The target was UPF0102 protein SAMN04488051_106284, from Gammaproteobacteria.

Target sequence: MANTLGIVYEQLAEQYLQQQGLKTVARNFTTKLGELDLVMRLHDQLIFVEVKYRSSEAYGGASAAISYRQQQKLLRTAQLYLQRSRHQGPCRFDVLTISGSEPYQFNWIQNAIVAS

Starting minibinder sequence: MKRLERVARKVMSKSKFKQFYNVYKNVLKRLSKKFGGPIPDEELRKAKEVLLRQFPPGATKKKEKIMEEAFKILEAMQ

Predicted structure:
């Protein structure tokens, strides 16, 4: 469960993605296997979004990095979500980084995790 | 709602106000669920600080004072 700042940043991320045309399907899907911050949809595609906040650090690599173990947790949790929702369409994993201070910079990295 | 919108519209567009209100409601809903009731004052202050930096864009001390009035109206609506 996210702390107060995480809750605020997740809501700002959701608003940004909605403005980009995505629809919210679920928030904070939590299991013993892991957590999904946002589950969004564009047409028939489910998009699992990991939200990250960075104070004004400028390196793109650091802003996009998700450890191998976190990636495995996301994949397992997403698999459980797909099973429970019985979703039959495509899906993908995105990362949305919110950085800096006002005005916040949103960096939307699509297909940030590619399952093989 | 008329009074809230009138105050907030001094510093943001109607479209931005709708976005602000929706974000505020969802943040408070999740915080209330997390704490099982009233949100601790420090946690509410933290949330407001981040929201003030997003709404309105380019906040100044004048705009922050107007937004504090808006938050007082919002809290009275709860």
């Amino acid at each position: 469960m996210a702390n107060t700042l995480g809750i605020v940043y997740e809501q700002l991320a959701e608003q940004y993605l909605q403005q980009q045309g995505l629809k919210t399907v679920a928030r904070n899907f939590t299991t013993k296997l892991g957590e999904l911050d946002l589950v969004m949809r564009l047409h028939d595609q489910l998009i699992f979004v990991e939200v990250k906040y960075r104070s004004s650090e400028a390196y793109g690599g650091a802003s996009a990095a998700i450890s191998y173990r976190q990636q495995q947790k996301l994949l397992r949790t997403a698999q459980l979500y797909l099973q429970r929702s019985r979703h039959q369409g495509p899906c993908r994993f995105d990362v949305l980084t919110i950085s800096g201070s006002e005005p916040y910079q949103f960096n939307w990295i699509q297909n940030a995790i590619v399952a093989s | 709602m008329k009074r809230l919108e009138r105050v907030a519209r001094k510093v943001m567009s109607k479209s931005k106000f709708k976005q602000f209100y929706n974000v505020y409601k969802n943040v408070l809903k999740r915080l209330s669920k997390k704490f099982g009731g009233p949100i601790p004052d420090e946690e509410l202050r933290k949330a407001k600080e981040v929201l003030l930096r997003q709404f309105p864009p380019g906040a100044t001390k004048k705009k922050e004072k107007i937004m504090e009035e808006a938050f007082k109206i919002l809290e009275a609506m709860q």

All structures and binding outcomes described here were computed, and none was measured experimentally.

The first design combined the binder substitutions Arg30→Pro and Phe55→Asp. In helix 2, Arg30 had lain against target Ile7, with a salt bridge to Glu10 and a hydrogen bond to Asn28, while Phe55 in helix 3 had grazed target Leu12 and Gln15. The design was predicted to bind far worse than the start, which remained the reference, the best design so far. No reliable bound structure emerged. Proline probably disturbed the helix besides removing the polar contacts, and aspartate may have put a charge near a nonpolar surface.

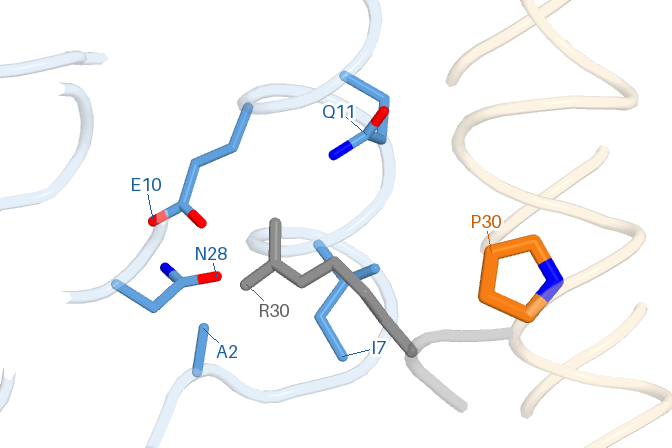
Arg30→Pro overlaid on the earlier pose, with the old side chain gray, the new one orange and target residues, including Ile7, Glu10 and Asn28, blue. In every panel, a dashed line is a polar contact in that particular model; the text follows the consensus of the predictions, so the two can differ.

Met1→Asp was paired with Gln19→Thr. The binder's Met1 had made no lasting contact, whereas its Gln19, in helix 2, had touched target Gln15 and formed hydrogen bonds with it and with the target's own Gln19. This design underperformed severely in silico and could not be placed with confidence. A shorter, β-branched threonine might lose reach and weaken the helix, although its effect was not separated from that of Asp1.

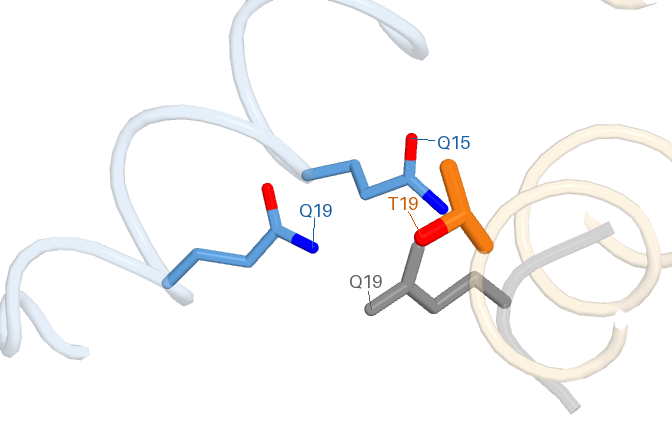
Binder Gln19→Thr overlaid on the earlier pose, beside target Gln15 and Gln19.

The next design carried Gln54→Val in helix 3 and Ala70→Ile in helix 4. Gln54 had rested on target Leu12 and Tyr104, and Ala70 had lacked any steady target contact. The result was a better predicted binder and became the reference. Val54 kept the glutamine's partners and added target Phe106, while Ile70 stayed off the interface. Binder Arg53 gained a backbone hydrogen bond with target Tyr104, although hydrogen bonds to target Gln11 and Gln19 were lost. Valine may have suited the nonpolar patch, or isoleucine may have stabilized the binder's fold.

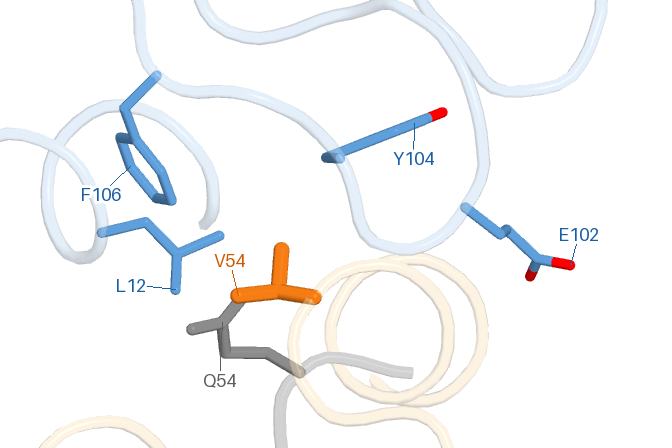
Gln54→Val among target Leu12, Tyr104 and Phe106.

Gln19→Ala was then combined with the reversion Ile70→Ala. Of the old residues, only binder Gln19 had engaged the target, through a backbone hydrogen bond with Gln15. Predicted binding was far worse, with no dependable pose, and neither substitution was kept. The cause could have been the loss of the interface glutamine, of internal support from isoleucine, or of both.

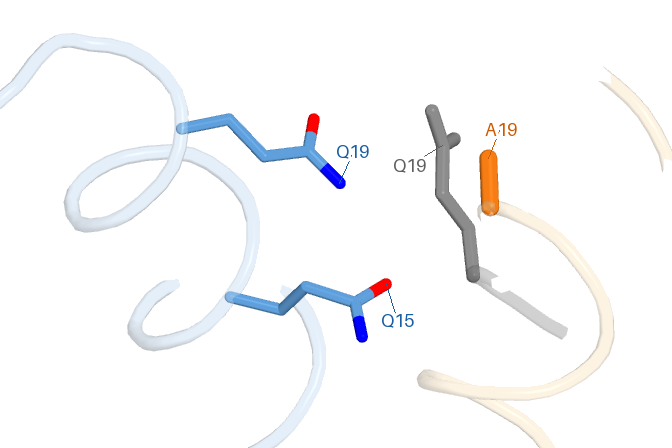
Binder Gln19→Ala overlaid on the earlier pose, near target Gln15 and Gln19.

Pro56→Val altered a binder loop residue that had leaned on target Pro103. This design outperformed the reference in silico and replaced it. Val56 had no persistent target contact, but binder Phe55 now met target Leu12 and binder Gln19 settled against target Gln15. The backbone hydrogen bonds to target Gln15 and Tyr104 disappeared. The benefit was presumably indirect, with the removal of a rigid proline letting neighboring residues fit differently.

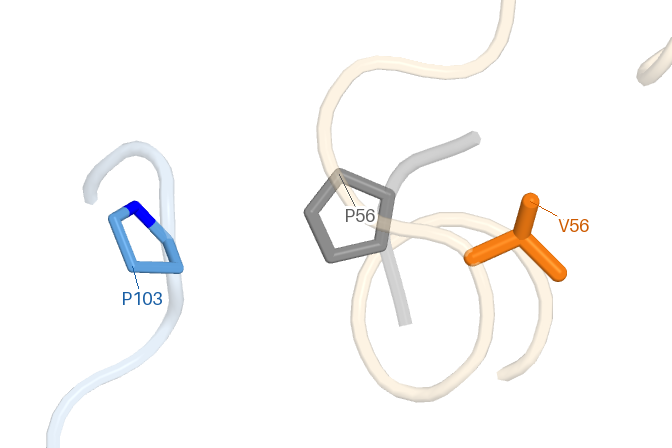
Pro56→Val beside target Pro103.

In helix 2, Val23→Trp replaced a side chain that had nestled against target Leu12 and Gln15. The design was a far poorer predicted binder, and its position on the target was uncertain. The large indole ring probably could not fit where the binder and target helices approached closely, and valine was retained.

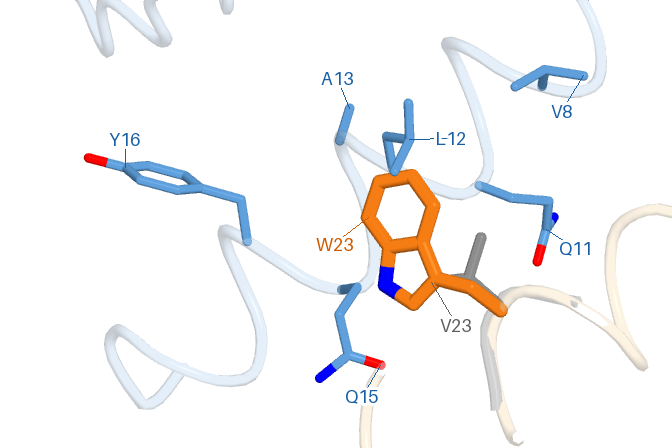
Val23→Trp overlaid on the earlier pose, with target residues including Gln11, Leu12, Gln15 and Tyr16.

Ala47→Leu and Val54→Tyr enlarged two residues of helix 3. Ala47 had only brushed target Thr4 and Val8, while Val54 had contacted target Leu12 and Tyr104. Predicted binding was about the same, so the reference stood. Leu47 reached target Val8 and Tyr54 added target Phe106, but some helix 2 contacts lapsed, including that of binder Val23 with target Gln15. This region appeared to accept bulk, with gains perhaps offset by losses.

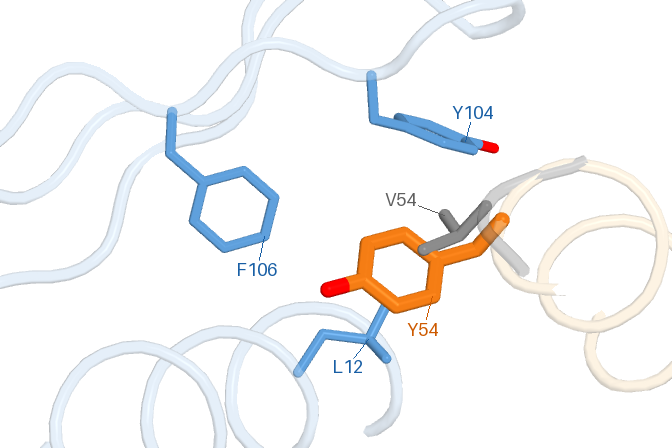
Val54→Tyr with target Leu12, Tyr104 and Phe106.

Gln19→Ala was next made alone, at a point when the binder glutamine lay against target Gln15 and Gln19. The design performed on a par with the reference in silico and was not adopted. Alanine still touched target Gln15, and the longer side chain seemed dispensable. This pointed to Ile70→Ala as the likelier cause of the earlier paired loss, although that design had also differed in carrying Pro56.

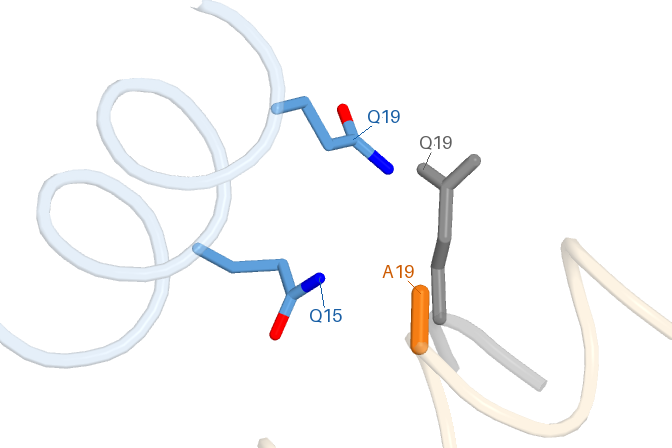
Binder Gln19→Ala with target Gln15 and Gln19.

Arg30→Asp reversed the charge of the binder residue that had paired with target Glu10, hydrogen-bonded to Asn28 and lain along Ile7 and Gln11. The design was predicted to bind worse and was set aside. Asp30 still touched Ile7 and formed a hydrogen bond with Gln11, but the links to Glu10 and Asn28 were gone. A short, acidic side chain was probably a poor match for a site that offered a glutamate within reach of a long cation.

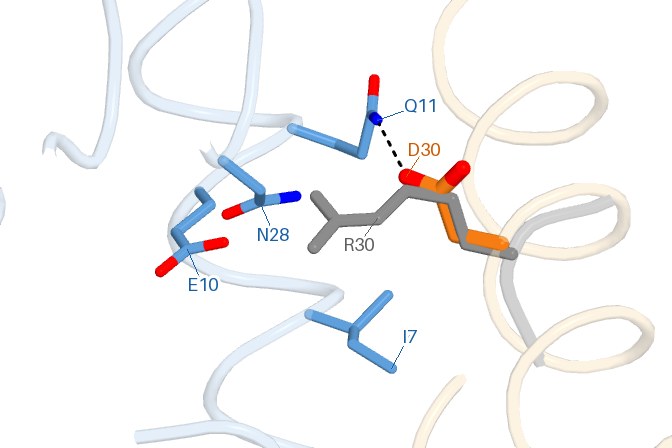
Arg30→Asp with target Ile7, Glu10, Gln11 and Asn28.

Val50→Ala trimmed a helix 3 residue that had sat against target Val8 and Tyr104. In silico, this design underperformed by a wide margin. The binder shifted, bringing Ala50 onto target Thr4 and Leu5, while helix 2 lost contacts with target Leu12, Gln15 and Gln19. The nonpolar bulk of valine therefore seemed to hold the wider interface in register.

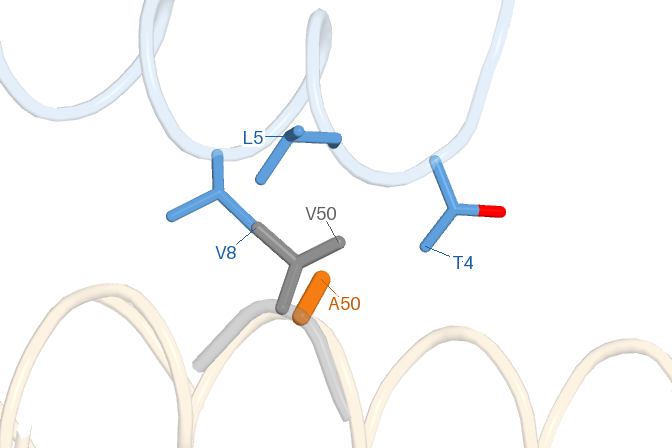
Val50→Ala with target Thr4, Leu5 and Val8, the old binder overlaid on the new pose.

Another design joined Glu43→Lys to Val50→Ile, both in helix 3. Glu43 had touched and hydrogen-bonded to target Thr4, and Val50 had bridged target Val8 and Tyr104. The pair gave a poorer predicted binder. Ile50 preserved the valine's contacts and added target Tyr9, whereas Lys43 touched Thr4 without the hydrogen bond, and binder Lys34 lost its bond to the backbone of target Ala2. These polar losses offered a plausible explanation, though a cost from the larger isoleucine could not be excluded.

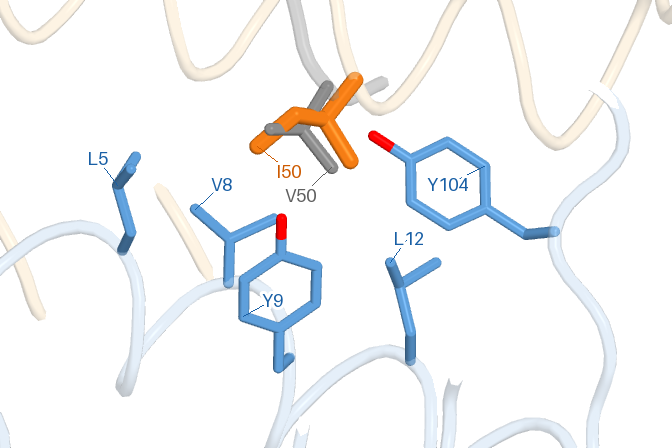
Val50→Ile with target residues including Val8, Tyr9 and Tyr104.

Val27→Arg and Arg30→Met were made together in helix 2. Val27 had fitted against target Val8 and Gln11, and Arg30 had supplied the polar links to target Glu10 and Asn28. The design was predicted to bind much worse, and no trustworthy complex was obtained. Arginine was probably too large and polar for the valine's site, and methionine could not form a salt bridge, so either may have contributed.

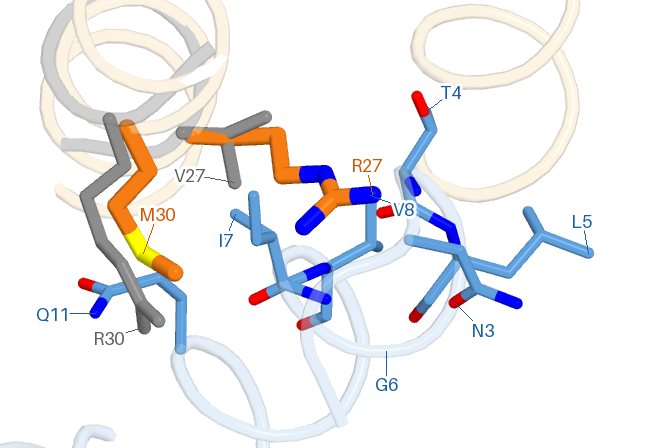
Val27→Arg and Arg30→Met overlaid on the earlier pose, with target residues including Ile7, Val8 and Gln11.

Leu31→Val in helix 2 accompanied Glu43→Gly in helix 3. Leu31 had covered target Thr4 and Ile7, and Glu43 had hydrogen-bonded to the same threonine. A much poorer predicted binder resulted. Val31 kept the leucine's partners, but Gly43 scarcely reached Thr4, and binder Arg30 came near the like-charged target Arg27. The missing hydrogen bond, charge repulsion and the lower helix propensity of both new residues were all possible causes.

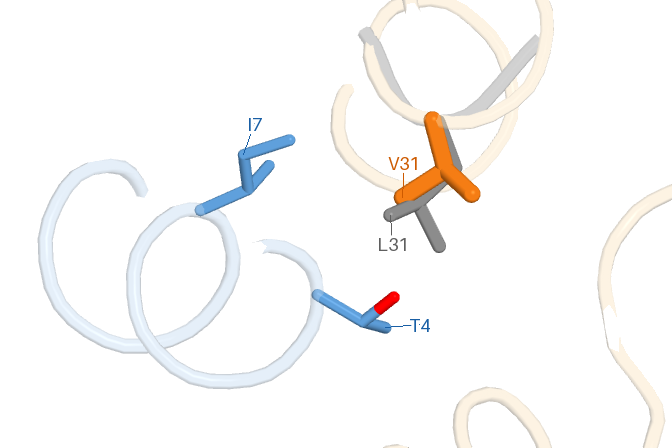
Leu31→Val beside target Thr4 and Ile7.

Lys46→Met and Arg53→Val removed two positive charges from helix 3. Lys46 had made only glancing contact with target Leu5, while Arg53 had lain against target Tyr104. The design greatly underperformed the reference in silico and lacked a well-defined binding mode. Valine may have been too short to cover the tyrosine ring, but neither substitution was tested alone.

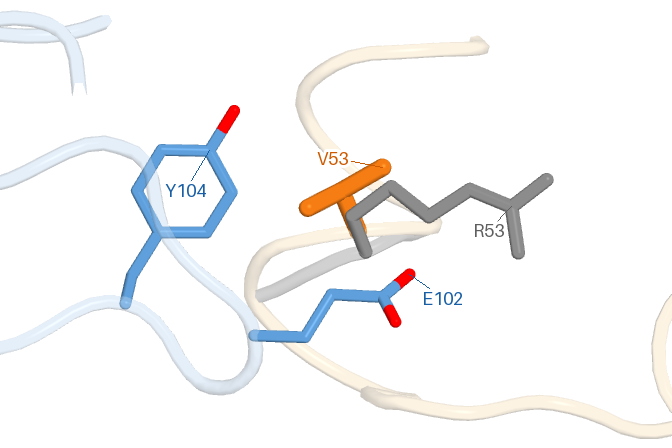
Arg53→Val overlaid on the earlier pose, near target Glu102 and Tyr104.

Val54→Gln restored the starting residue at a binder position facing target Leu12 and Tyr104. Predicted binding was essentially unchanged, and the reference kept valine. Gln54 contacted the same residues as well as target Phe106. Its acceptance suggested that Ile70 had mattered more in the earlier paired gain, although the intervening loop substitution made that inference tentative.

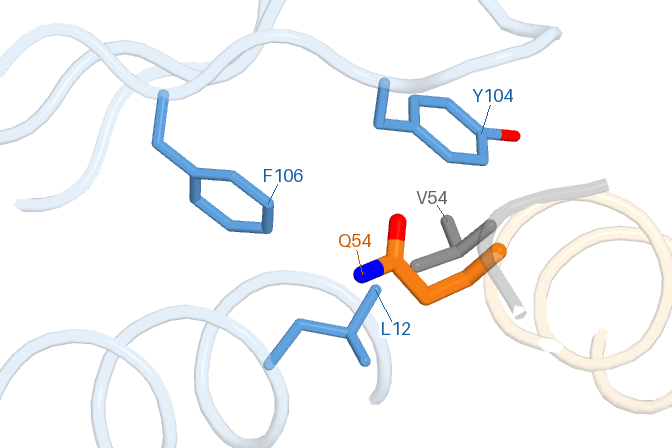
Val54→Gln among target Leu12, Tyr104 and Phe106.

Phe55→Tyr added a hydroxyl to the binder ring that had rested on target Leu12. The design was predicted to bind about as well as the reference and did not replace it. Tyr55 stayed on Leu12 and formed a hydrogen bond with target Gln15, while binder Val23 lost contact with Leu12. The new bond may have done little more than replace bonds to water.

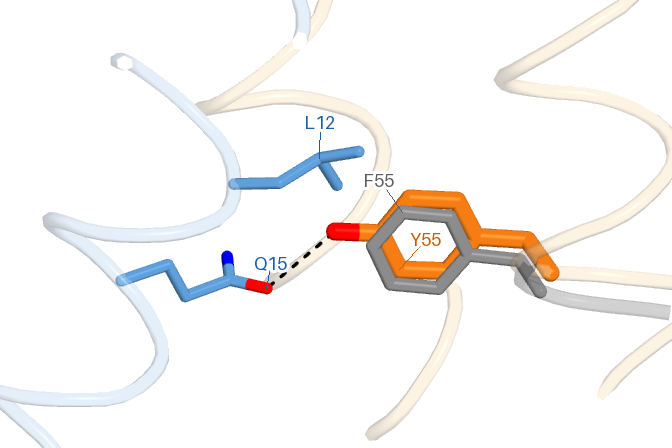
Phe55→Tyr with target Leu12 and Gln15.

The best design overall carried Gln54→Val, Pro56→Val and Ala70→Ile. It was predicted to bind far better than the start, with a confidently modelled interface.

Final sequence: MKRLERVARKVMSKSKFKQFYNVYKNVLKRLSKKFGGPIPDEELRKAKEVLLRVFVPGATKKKEKIMEEIFKILEAMQ

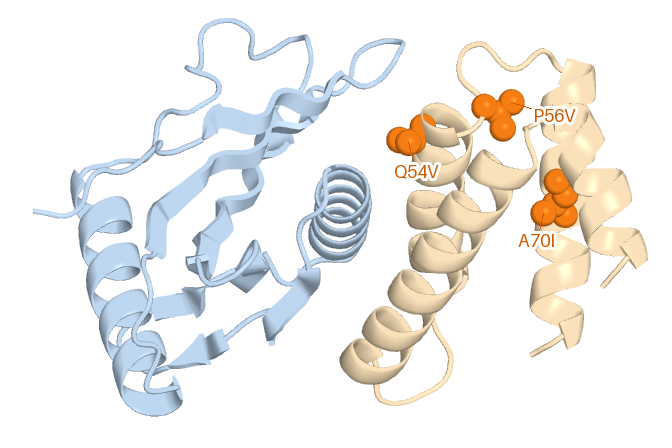
The final complex, with the target pale blue, the binder pale orange and side chains that differ from the start as orange spheres.

Taken together, the predictions favored a binder whose helices 2 and 3 lay along the target's N-terminal helix and reached its Tyr104. Compact nonpolar residues at binder positions 23, 27 and 50 suited the surface around target Val8 and Leu12, with Leu31 covering target Thr4 and Ile7. Around this core, the preferred design kept a long, positive Arg30 for target Glu10 and Asn28, a hydrogen-bond acceptor in Glu43 for target Thr4, and a long Arg53 against target Tyr104. The evidence for positions 27, 31, 43 and 53 came only from paired substitutions.

Away from direct contact, the predictions favored valine over proline at binder position 56 and probably isoleucine over alanine at 70. Positions 19, 47, 54 and 55 tolerated some variation, and extra contacts there brought no clear predicted gain. The changes to avoid were great bulk at 23, shortening to alanine at 50 and an acidic residue at 30, along with, less certainly, charged residues at 27 or 55 and proline or glycine within the contacting helices.